The target is a DUF2442 domain-containing protein from Gammaproteobacteria.

Target sequence: MNTPIDLKLDGKTVARITACSYETPWATGKVEFEDQSLFKKLIAVTSMSSFDLEMDELGLEDDEEERIWNSKLGELGISWDDLKLDHDGRWAISPADSDSQPIFSPRFYESGFMDWRQ

Starting nanobody, numbered sequentially along the chain: QVQLQESGGGLVQPGGSLRLSCAASGRLSVSGITGWFRQAPGKGREFVASIYKGSDVTDYTDSVKGRFTISRDNAKNTMYLQMNNLKPEDTATYYCARKKSWLGTLRAEEYEHWGQGTQVTVSS

Backbone model:
């Protein structure tokens, strides 16, 4: 897959991806956003995935689970609506001179890397 | 073990209204999603609407926005779909479904548990 690759959210290019590697079913690349506020939000949404798995293992009562979950969103500065950034159909990549391809489960890290499934 | 049961389907004239219910057993985590899908004969299951367990944040497919409203009553472990201004193209079997985590998708294949379906027919 030729770099640089355009990363698209809702059909709009939001970042460029370089230094790609692929280990089925996952791809990894270095990602550069112009909008750092968006990048930070995506990192926060990614971290909620790990948090969600940890919470599931605790078997908490509904009220306690809700309280802790909402506290974590507040700590990360994101809303329930921001979790929609992970919705299917919103994300695609476009290699140089190629048609856009949908991608799934994009995850963003403070390291400046992302991974995703094709 | 999670079980889902839809009710409230029926025959209605264009412009009419129906309210579907989805009674659930079993626990859903706060980040889990309950949703409605529909399937017309010869077609795949189409996403209609979804709602989180832990918040009032919802999502809708474009063709039902402004006409359908999803809601929930967590105390009754029940989800609802209020369908107003029904059109013949809304005719389908409607299924409720649940997934454990918000991760991924409005796609049917990501949902873990399904009801048996309730028929909605909008006569022309």
């Amino acid at each position: 897959m030729n770099t640089p690759i355009d990363l698209k959210l809702d059909g709009k290019t939001v970042a460029r991806i370089t230094a790609c590697s692929y280990e089925t079913p996952w791809a990894t690349g270095k990602v550069e956003f112009e909008d750092q506020s968006l990048f930070k939000k995506l990192i926060a949404v990614t971290s909620m995935s790990s948090f969600d798995l940890e919470m599931d293992e605790l078997g908490l009562e509904d009220d306690e689970e809700e309280r802790i979950w909402n506290s974590k969103l507040g700590e990360l500065g994101i809303s329930w609506d921001d979790l929609k950034l992970d919705h299917d159909g919103r994300w695609a990549i476009s290699p140089a001179d190629s048609d856009s391809q949908p991608i799934f489960s994009p995850r963003f890290y403070e390291s400046g890397f992302m991974d995703w499934r094709q | 073990q999670v079980q889902l049961q839809e009710s409230g389907g029926g025959l209605v004239q264009p412009g009419g209204s129906l309210r579907l219910s989805c009674a659930a057993s079993g626990r859903l985590s706060v980040s889990g999603i309950t949703g409605w899908f529909r399937q017309a004969p010869g077609k795949g299951r189409e996403f209609v609407a979804s709602i989180y367990k832990g918040s009032d944040v919802t999502d809708y497919t474009d063709s039902v926005k402004g006409r359908f409203t999803i809601s929930r009553d967590n105390a009754k472990n029940t989800m609802y779909l209020q369908m107003n201004n029904l059109k013949p193209e809304d005719t389908a079997t409607y299924y409720c479904a649940r997934k454990k985590s918000w991760l991924g998708t409005l796609r049917a294949e990501e949902y873990e548990h399904w009801g048996q379906g309730t028929q909605v027919t909008v006569s022309s």

All structures and binding outcomes here come from computation rather than measurement.

## Step 1: S55K and S101A

Q: Binder S55, in CDR2, rests against target W80, while S101, in CDR3, grazes target D52. Are S55K and S101A together an upgrade over the starting design?

A: No, they are a predicted downgrade, so the starting design remains the incumbent, the best so far. K55 still rests on W80, A101 has no steady partner, and binder W102 picks up target S49. These contacts do not explain the decline.

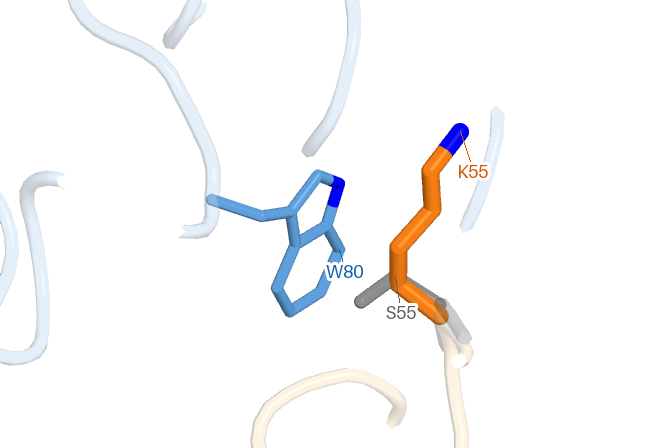
S55K beside target W80, with the old side chain gray, the new one orange and the target blue. Here and below, any dashes link polar atoms that lie close in one sampled model; the text follows the consensus of the predictions, so the two can differ.

## Step 2: Y52F, G54A and G104P

Q: Binder Y52, in CDR2, lies against target W80 and L83. Nearby G54 brushes target E66 and W80, and G104, in CDR3, brushes target D86 and D88. Would you expect Y52F, G54A and G104P to help engagement?

A: No, they should hinder it severely, and the incumbent stays. No reliable bound arrangement emerges. Replacing the glycines may forbid backbone shapes the loops need, but no single swap can be blamed.

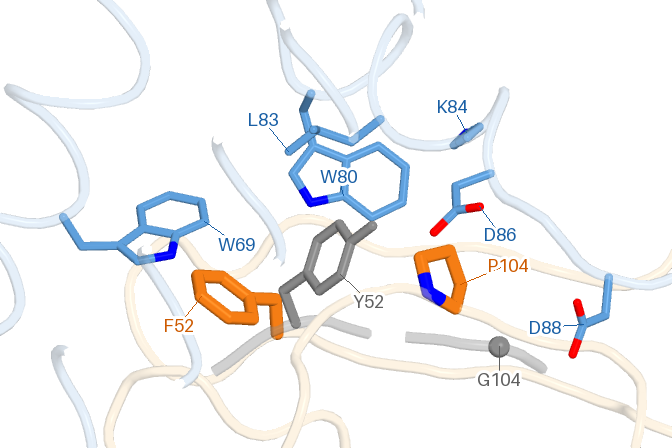
Y52F and G104P, with target W80, L83, D86 and D88.

## Step 3: V30N

Q: Binder V30, in CDR1, nestles among target E65, E66, W69 and W80, and its backbone hydrogen-bonds to E65. How does V30N alter the interaction?

A: The predicted interaction is greatly diminished, so V30 stays. The variant cannot be placed on the target with confidence. Asparagine is near valine in size but polar, and burying its amide against tryptophan rings probably costs hydrogen bonds to water without replacing them.

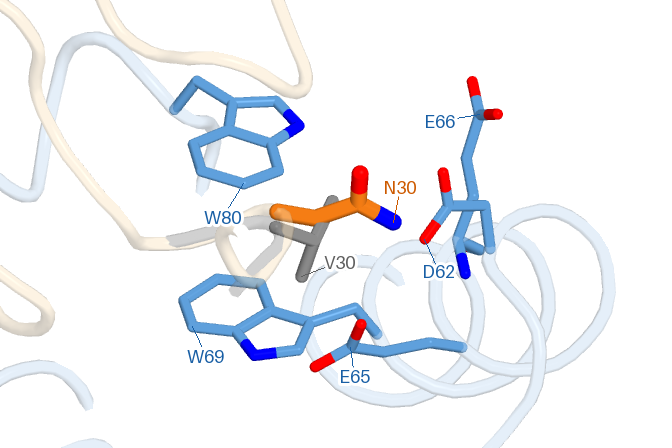
V30N among target E65, E66, W69 and W80.

## Step 4: S55G, W102F and R107L

Q: Binder S55 touches target W80. In CDR3, W102 sits against target M48, W69, L83 and D86, while R107 forms a salt bridge with target D88 and leans on target F104. Are S55G, W102F and R107L an upgrade?

A: No, they are a predicted sideways move and are not kept. F102 contacts target M48, S49, D52, W69 and L83. G55 only skims target E66 and W80, and L107 loses the salt bridge, scarcely reaching D88. A gain at one position could be masking losses at others.

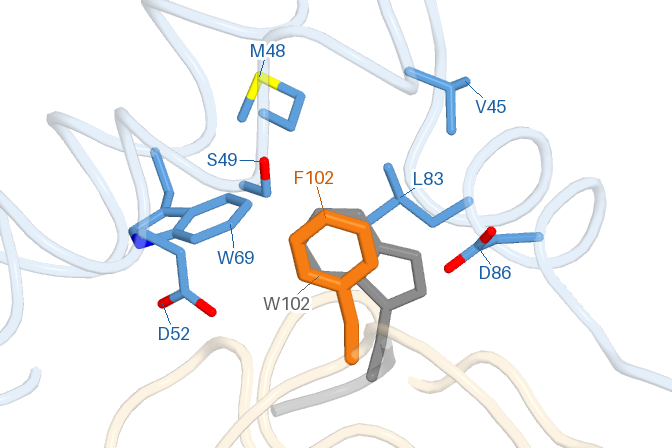
W102F amid target M48, S49, D52, W69, L83 and D86.

## Step 5: Y52E and L106P

Q: Binder Y52 lies on target W80 and L83, and L106, in CDR3, lightly touches target H87 and D88. Would you expect Y52E with L106P to help?

A: No, the pair should badly hinder engagement and is dropped. There is no trustworthy model of this complex. Glutamate trades an aromatic ring for a negative charge facing an acidic target, and proline may distort CDR3. Either could be responsible.

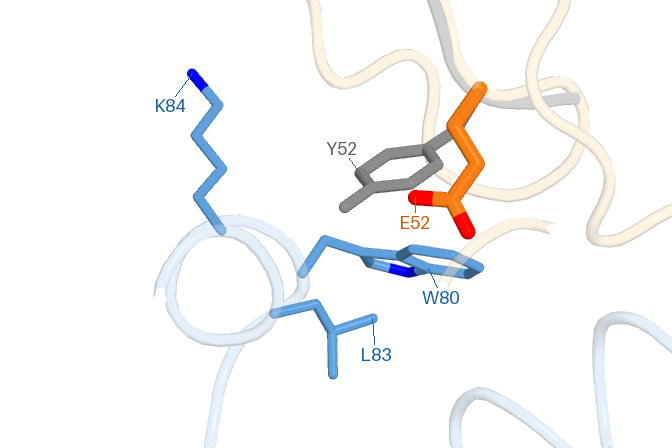
Y52E laid onto the earlier design's pose, beside target W80, L83 and K84.

## Step 6: L103A and R107K

Q: In the binder's CDR3, L103 rests on target D86, and R107 contacts target F104 and pairs with target D88. How do L103A and R107K alter the interaction?

A: They leave the predicted interaction essentially unaltered, and the incumbent stands. A103 hardly reaches D86, while K107 touches D88 without a salt bridge. Together with step 4, this suggests that the bridge is dispensable.

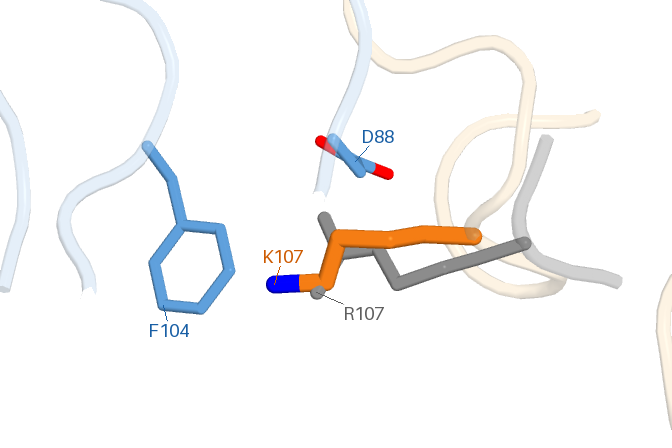
R107K near target D88 and F104.

## Step 7: S55F, G104N and R107K

Q: Binder S55 meets target W80, G104 skims target D86 and D88, and R107 contacts target D88 and F104. Are S55F, G104N and R107K an upgrade over the incumbent?

A: No, they are a large predicted downgrade and are discarded. How the variant would sit is uncertain. R107K was tolerated in step 6, so the likelier causes are phenylalanine crowding W80 or the loss of a flexible glycine at binder position 104.

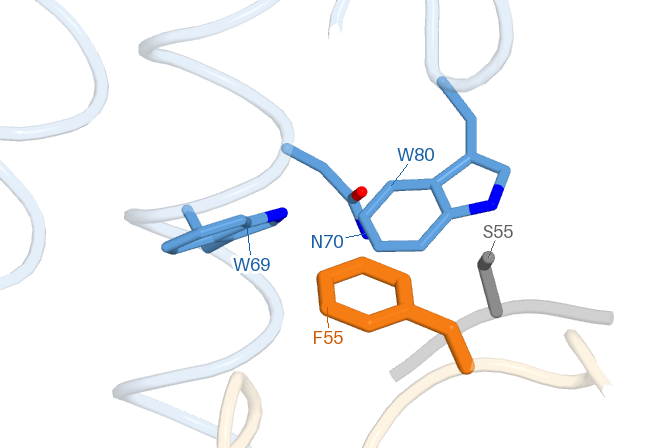
S55F with target W69, N70 and W80.

## Step 8: S29R and S101Y

Q: Binder S29, in CDR1, only grazes target D56 and E65, as S101 does target D52. Would you expect S29R and S101Y to help the binder engage?

A: Yes, they should help, and this variant becomes the incumbent. R29 forms salt bridges with target D52, D56 and E65 and hydrogen-bonds to the backbone of D52. Y101 lies against target L53 and hydrogen-bonds to D56, while binder W102 gains contact with target S49.

The longer side chains appear to span gaps that serine cannot, with arginine's broad, positive tip suiting the cluster of carboxylates. How the two swaps share the credit is unresolved.

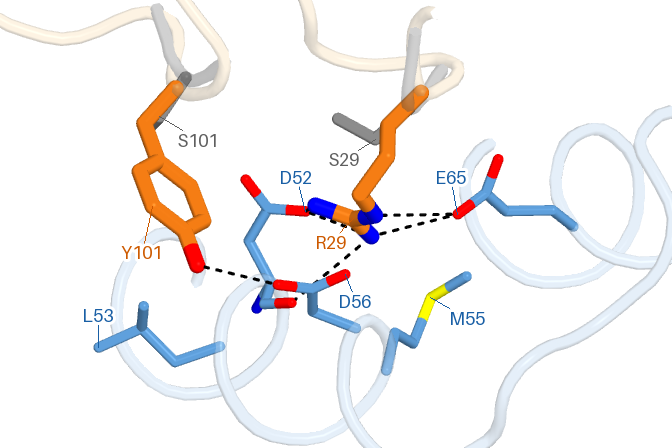
S29R and S101Y, with target D52, L53, D56 and E65.

## Step 9: S31K, W102Y and L106N

Q: Binder S31, in CDR1, hydrogen-bonds to target D52 and touches target W69. W102 occupies a pocket of target V45, M48, S49, W69, L83 and D86, and L106 brushes target H87 and D88. How do S31K, W102Y and L106N alter the interaction?

A: The computed interaction is sharply diminished, and the incumbent holds. Yet K31 forms a salt bridge with D52, Y102 hydrogen-bonds to V45 and S49, and N106 hydrogen-bonds to the backbone of D88. These contacts alone do not explain the loss. Burying polar or charged groups near W69 may cost more than the new bonds repay.

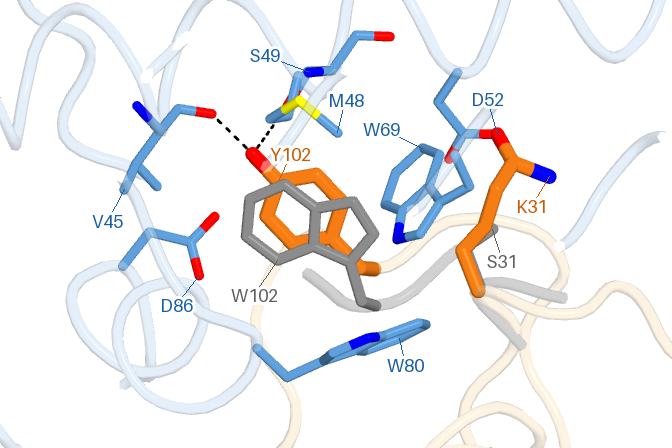
W102Y and S31K, with target V45, S49, D52 and W69.

## Step 10: R27L, V57R and T58Y

Q: Binder R27, in CDR1, forms salt bridges with target D62 and E65 and hydrogen-bonds to the backbone of target L60. In CDR2, V57 rests on target W80 and D81, and the backbone of T58 hydrogen-bonds to target K84. Are R27L, V57R and T58Y an upgrade?

A: No, they are a steep predicted downgrade, and none is kept. The modelling finds no convincing placement. Leucine cannot make R27's salt bridges, and arginine may fit poorly in valine's place near the positive K84, though the individual effects cannot be separated.

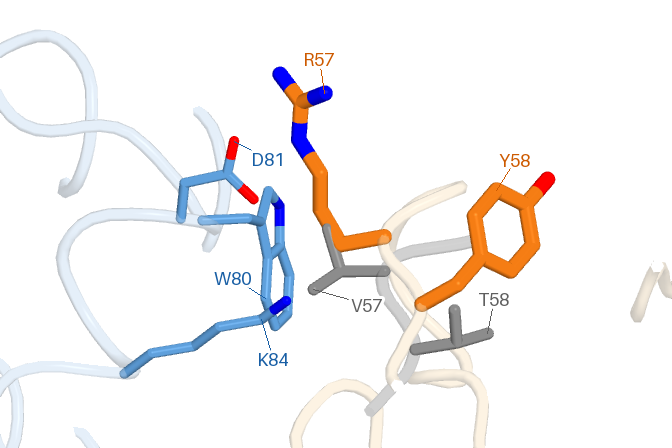
V57R and T58Y beside target W80, D81 and K84.

## Step 11: W102F

Q: Binder W102 still sits among target V45, M48, S49, W69, L83 and D86. Would you expect W102F alone to help engagement?

A: Yes, it should help greatly, and it joins the incumbent. F102 keeps all those neighbours and also reaches target D52, adding a hydrogen bond from its backbone. The smaller nonpolar ring probably lets the loop settle more snugly. In step 4, the accompanying swaps may have hidden this benefit, or it may depend on binder R29 and Y101.

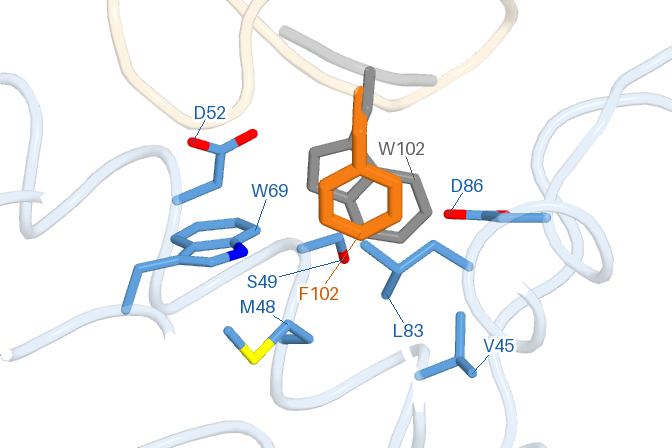
W102F among target V45, M48, S49, D52, W69, L83 and D86.

## Step 12: Y101H

Q: Binder Y101 lies along target D52, L53 and D56, hydrogen-bonding to D56. How does Y101H alter the interaction?

A: The predicted interaction is diminished, so Y101 stays. H101 keeps the same partners and the hydrogen bond, so the contacts offer no clear explanation. Tyrosine's larger, less polar ring may cover L53 better.

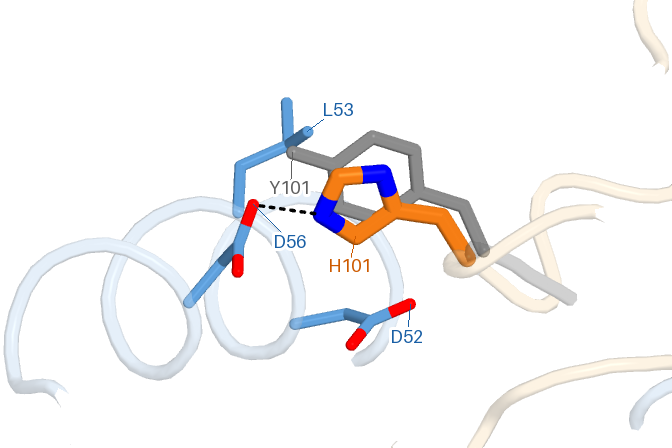
Y101H against target D52, L53 and D56.

## Step 13: Y101Q and G104E

Q: Binder Y101 contacts target D52, L53 and D56, while G104 skims target D86 and D88. Are Y101Q and G104E an upgrade over the incumbent?

A: No, they are a major predicted downgrade and are set aside. Q101 only grazes D52 and L53 and loses the bond to D56, while binder F102 loses its backbone bond to D52. E104 puts a negative charge against D88. Lost aromatic packing and charge repulsion plausibly both contribute.

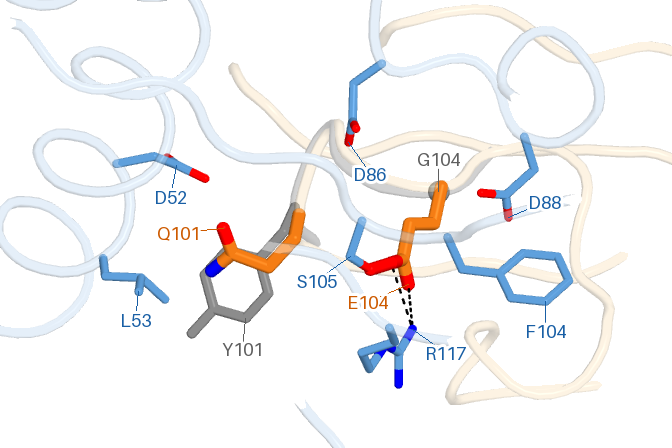
G104E and Y101Q, with target D52, L53, D86 and D88.

## Step 14: T34S, L103T and L106G

Q: Binder T34, in CDR1, has no steady target contact. L103 rests on target D86, and L106 brushes target H87 and D88. Would you expect T34S, L103T and L106G to help?

A: Yes, they should help, and all three enter the incumbent. T103 touches target S49 as well as D86, while S34 and G106 remain as uninvolved as their predecessors. Elsewhere, the backbone of binder G104 hydrogen-bonds to D86, framework F47 meets target H87, and binder D59 meets target K84. Binder E110 no longer sits near the like-charged D88. Smaller side chains may let CDR3 reseat itself, but no one swap can claim the gain.

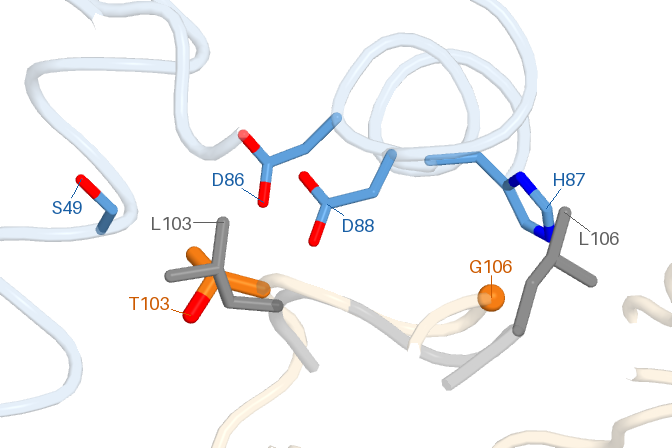
L103T and L106G, with target S49, D86, H87 and D88.

## Step 15: D59N

Q: Binder D59, in CDR2, lies against target K84. How does D59N alter the interaction?

A: It leaves predicted binding about the same, so D59 stays. N59 still touches K84 and adds a hydrogen bond to target H87, while binder T103 loses contact with target S49. The negative charge appears unnecessary here.

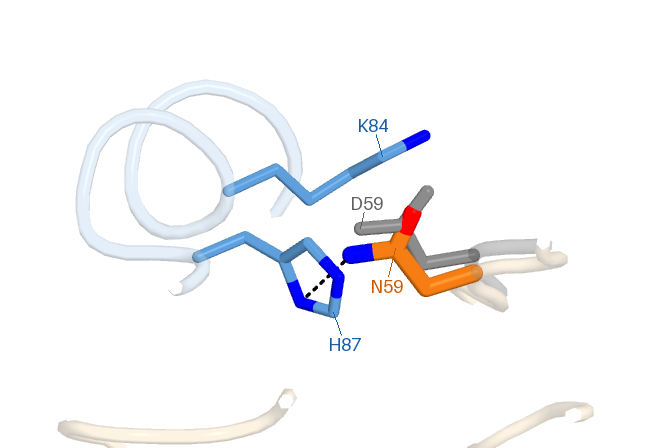
D59N beside target K84 and H87.

## The resulting design

The best design overall is the incumbent from step 14, carrying S29R, T34S, S101Y, W102F, L103T and L106G. It is predicted to bind far better than the starting nanobody, and its interface is modelled with confidence.

Final sequence: QVQLQESGGGLVQPGGSLRLSCAASGRLRVSGISGWFRQAPGKGREFVASIYKGSDVTDYTDSVKGRFTISRDNAKNTMYLQMNNLKPEDTATYYCARKKYFTGTGRAEEYEHWGQGTQVTVSS

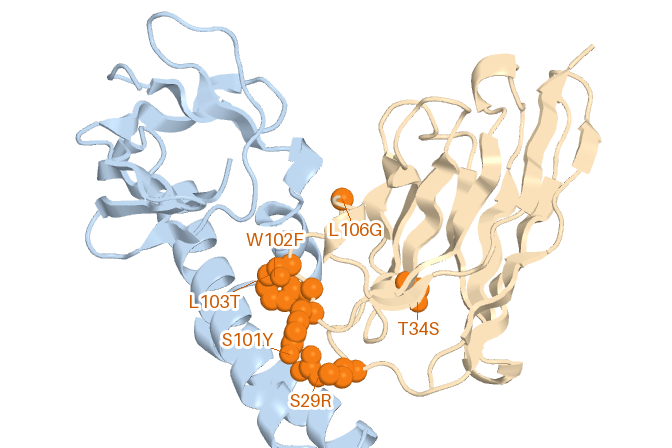
The whole final complex, with the target pale blue, the binder pale orange and the side chains that differ from the start as orange spheres.

## What this target wants

The predictions favor positive side chains that reach the target's acidic patches: binder R27 at target D62 and E65, R29 at target D52, D56 and E65, and K100, never varied, at target D56. Not every salt bridge matters equally, since the one from binder R107 seems expendable.

They also favor well-fitted nonpolar groups around target W69 and W80, supplied by binder V30, Y52, V57 and F102. The clearest evidence comes from single swaps: valine outperforms asparagine at binder position 30, and phenylalanine outperforms tryptophan at 102. At neighbouring 101, tyrosine is preferred, covering target L53 while bonding to target D56. Further along CDR3, the compact set of T103, G104 and G106 is favored as a group.

The predictions argue against a polar residue at binder position 30. With less certainty, because these swaps came in combinations, they also disfavor bulky residues at 55, lysine at 31, tyrosine at 102, proline in CDR3, the loss of R27 or G104, and new negative charges facing this acidic surface.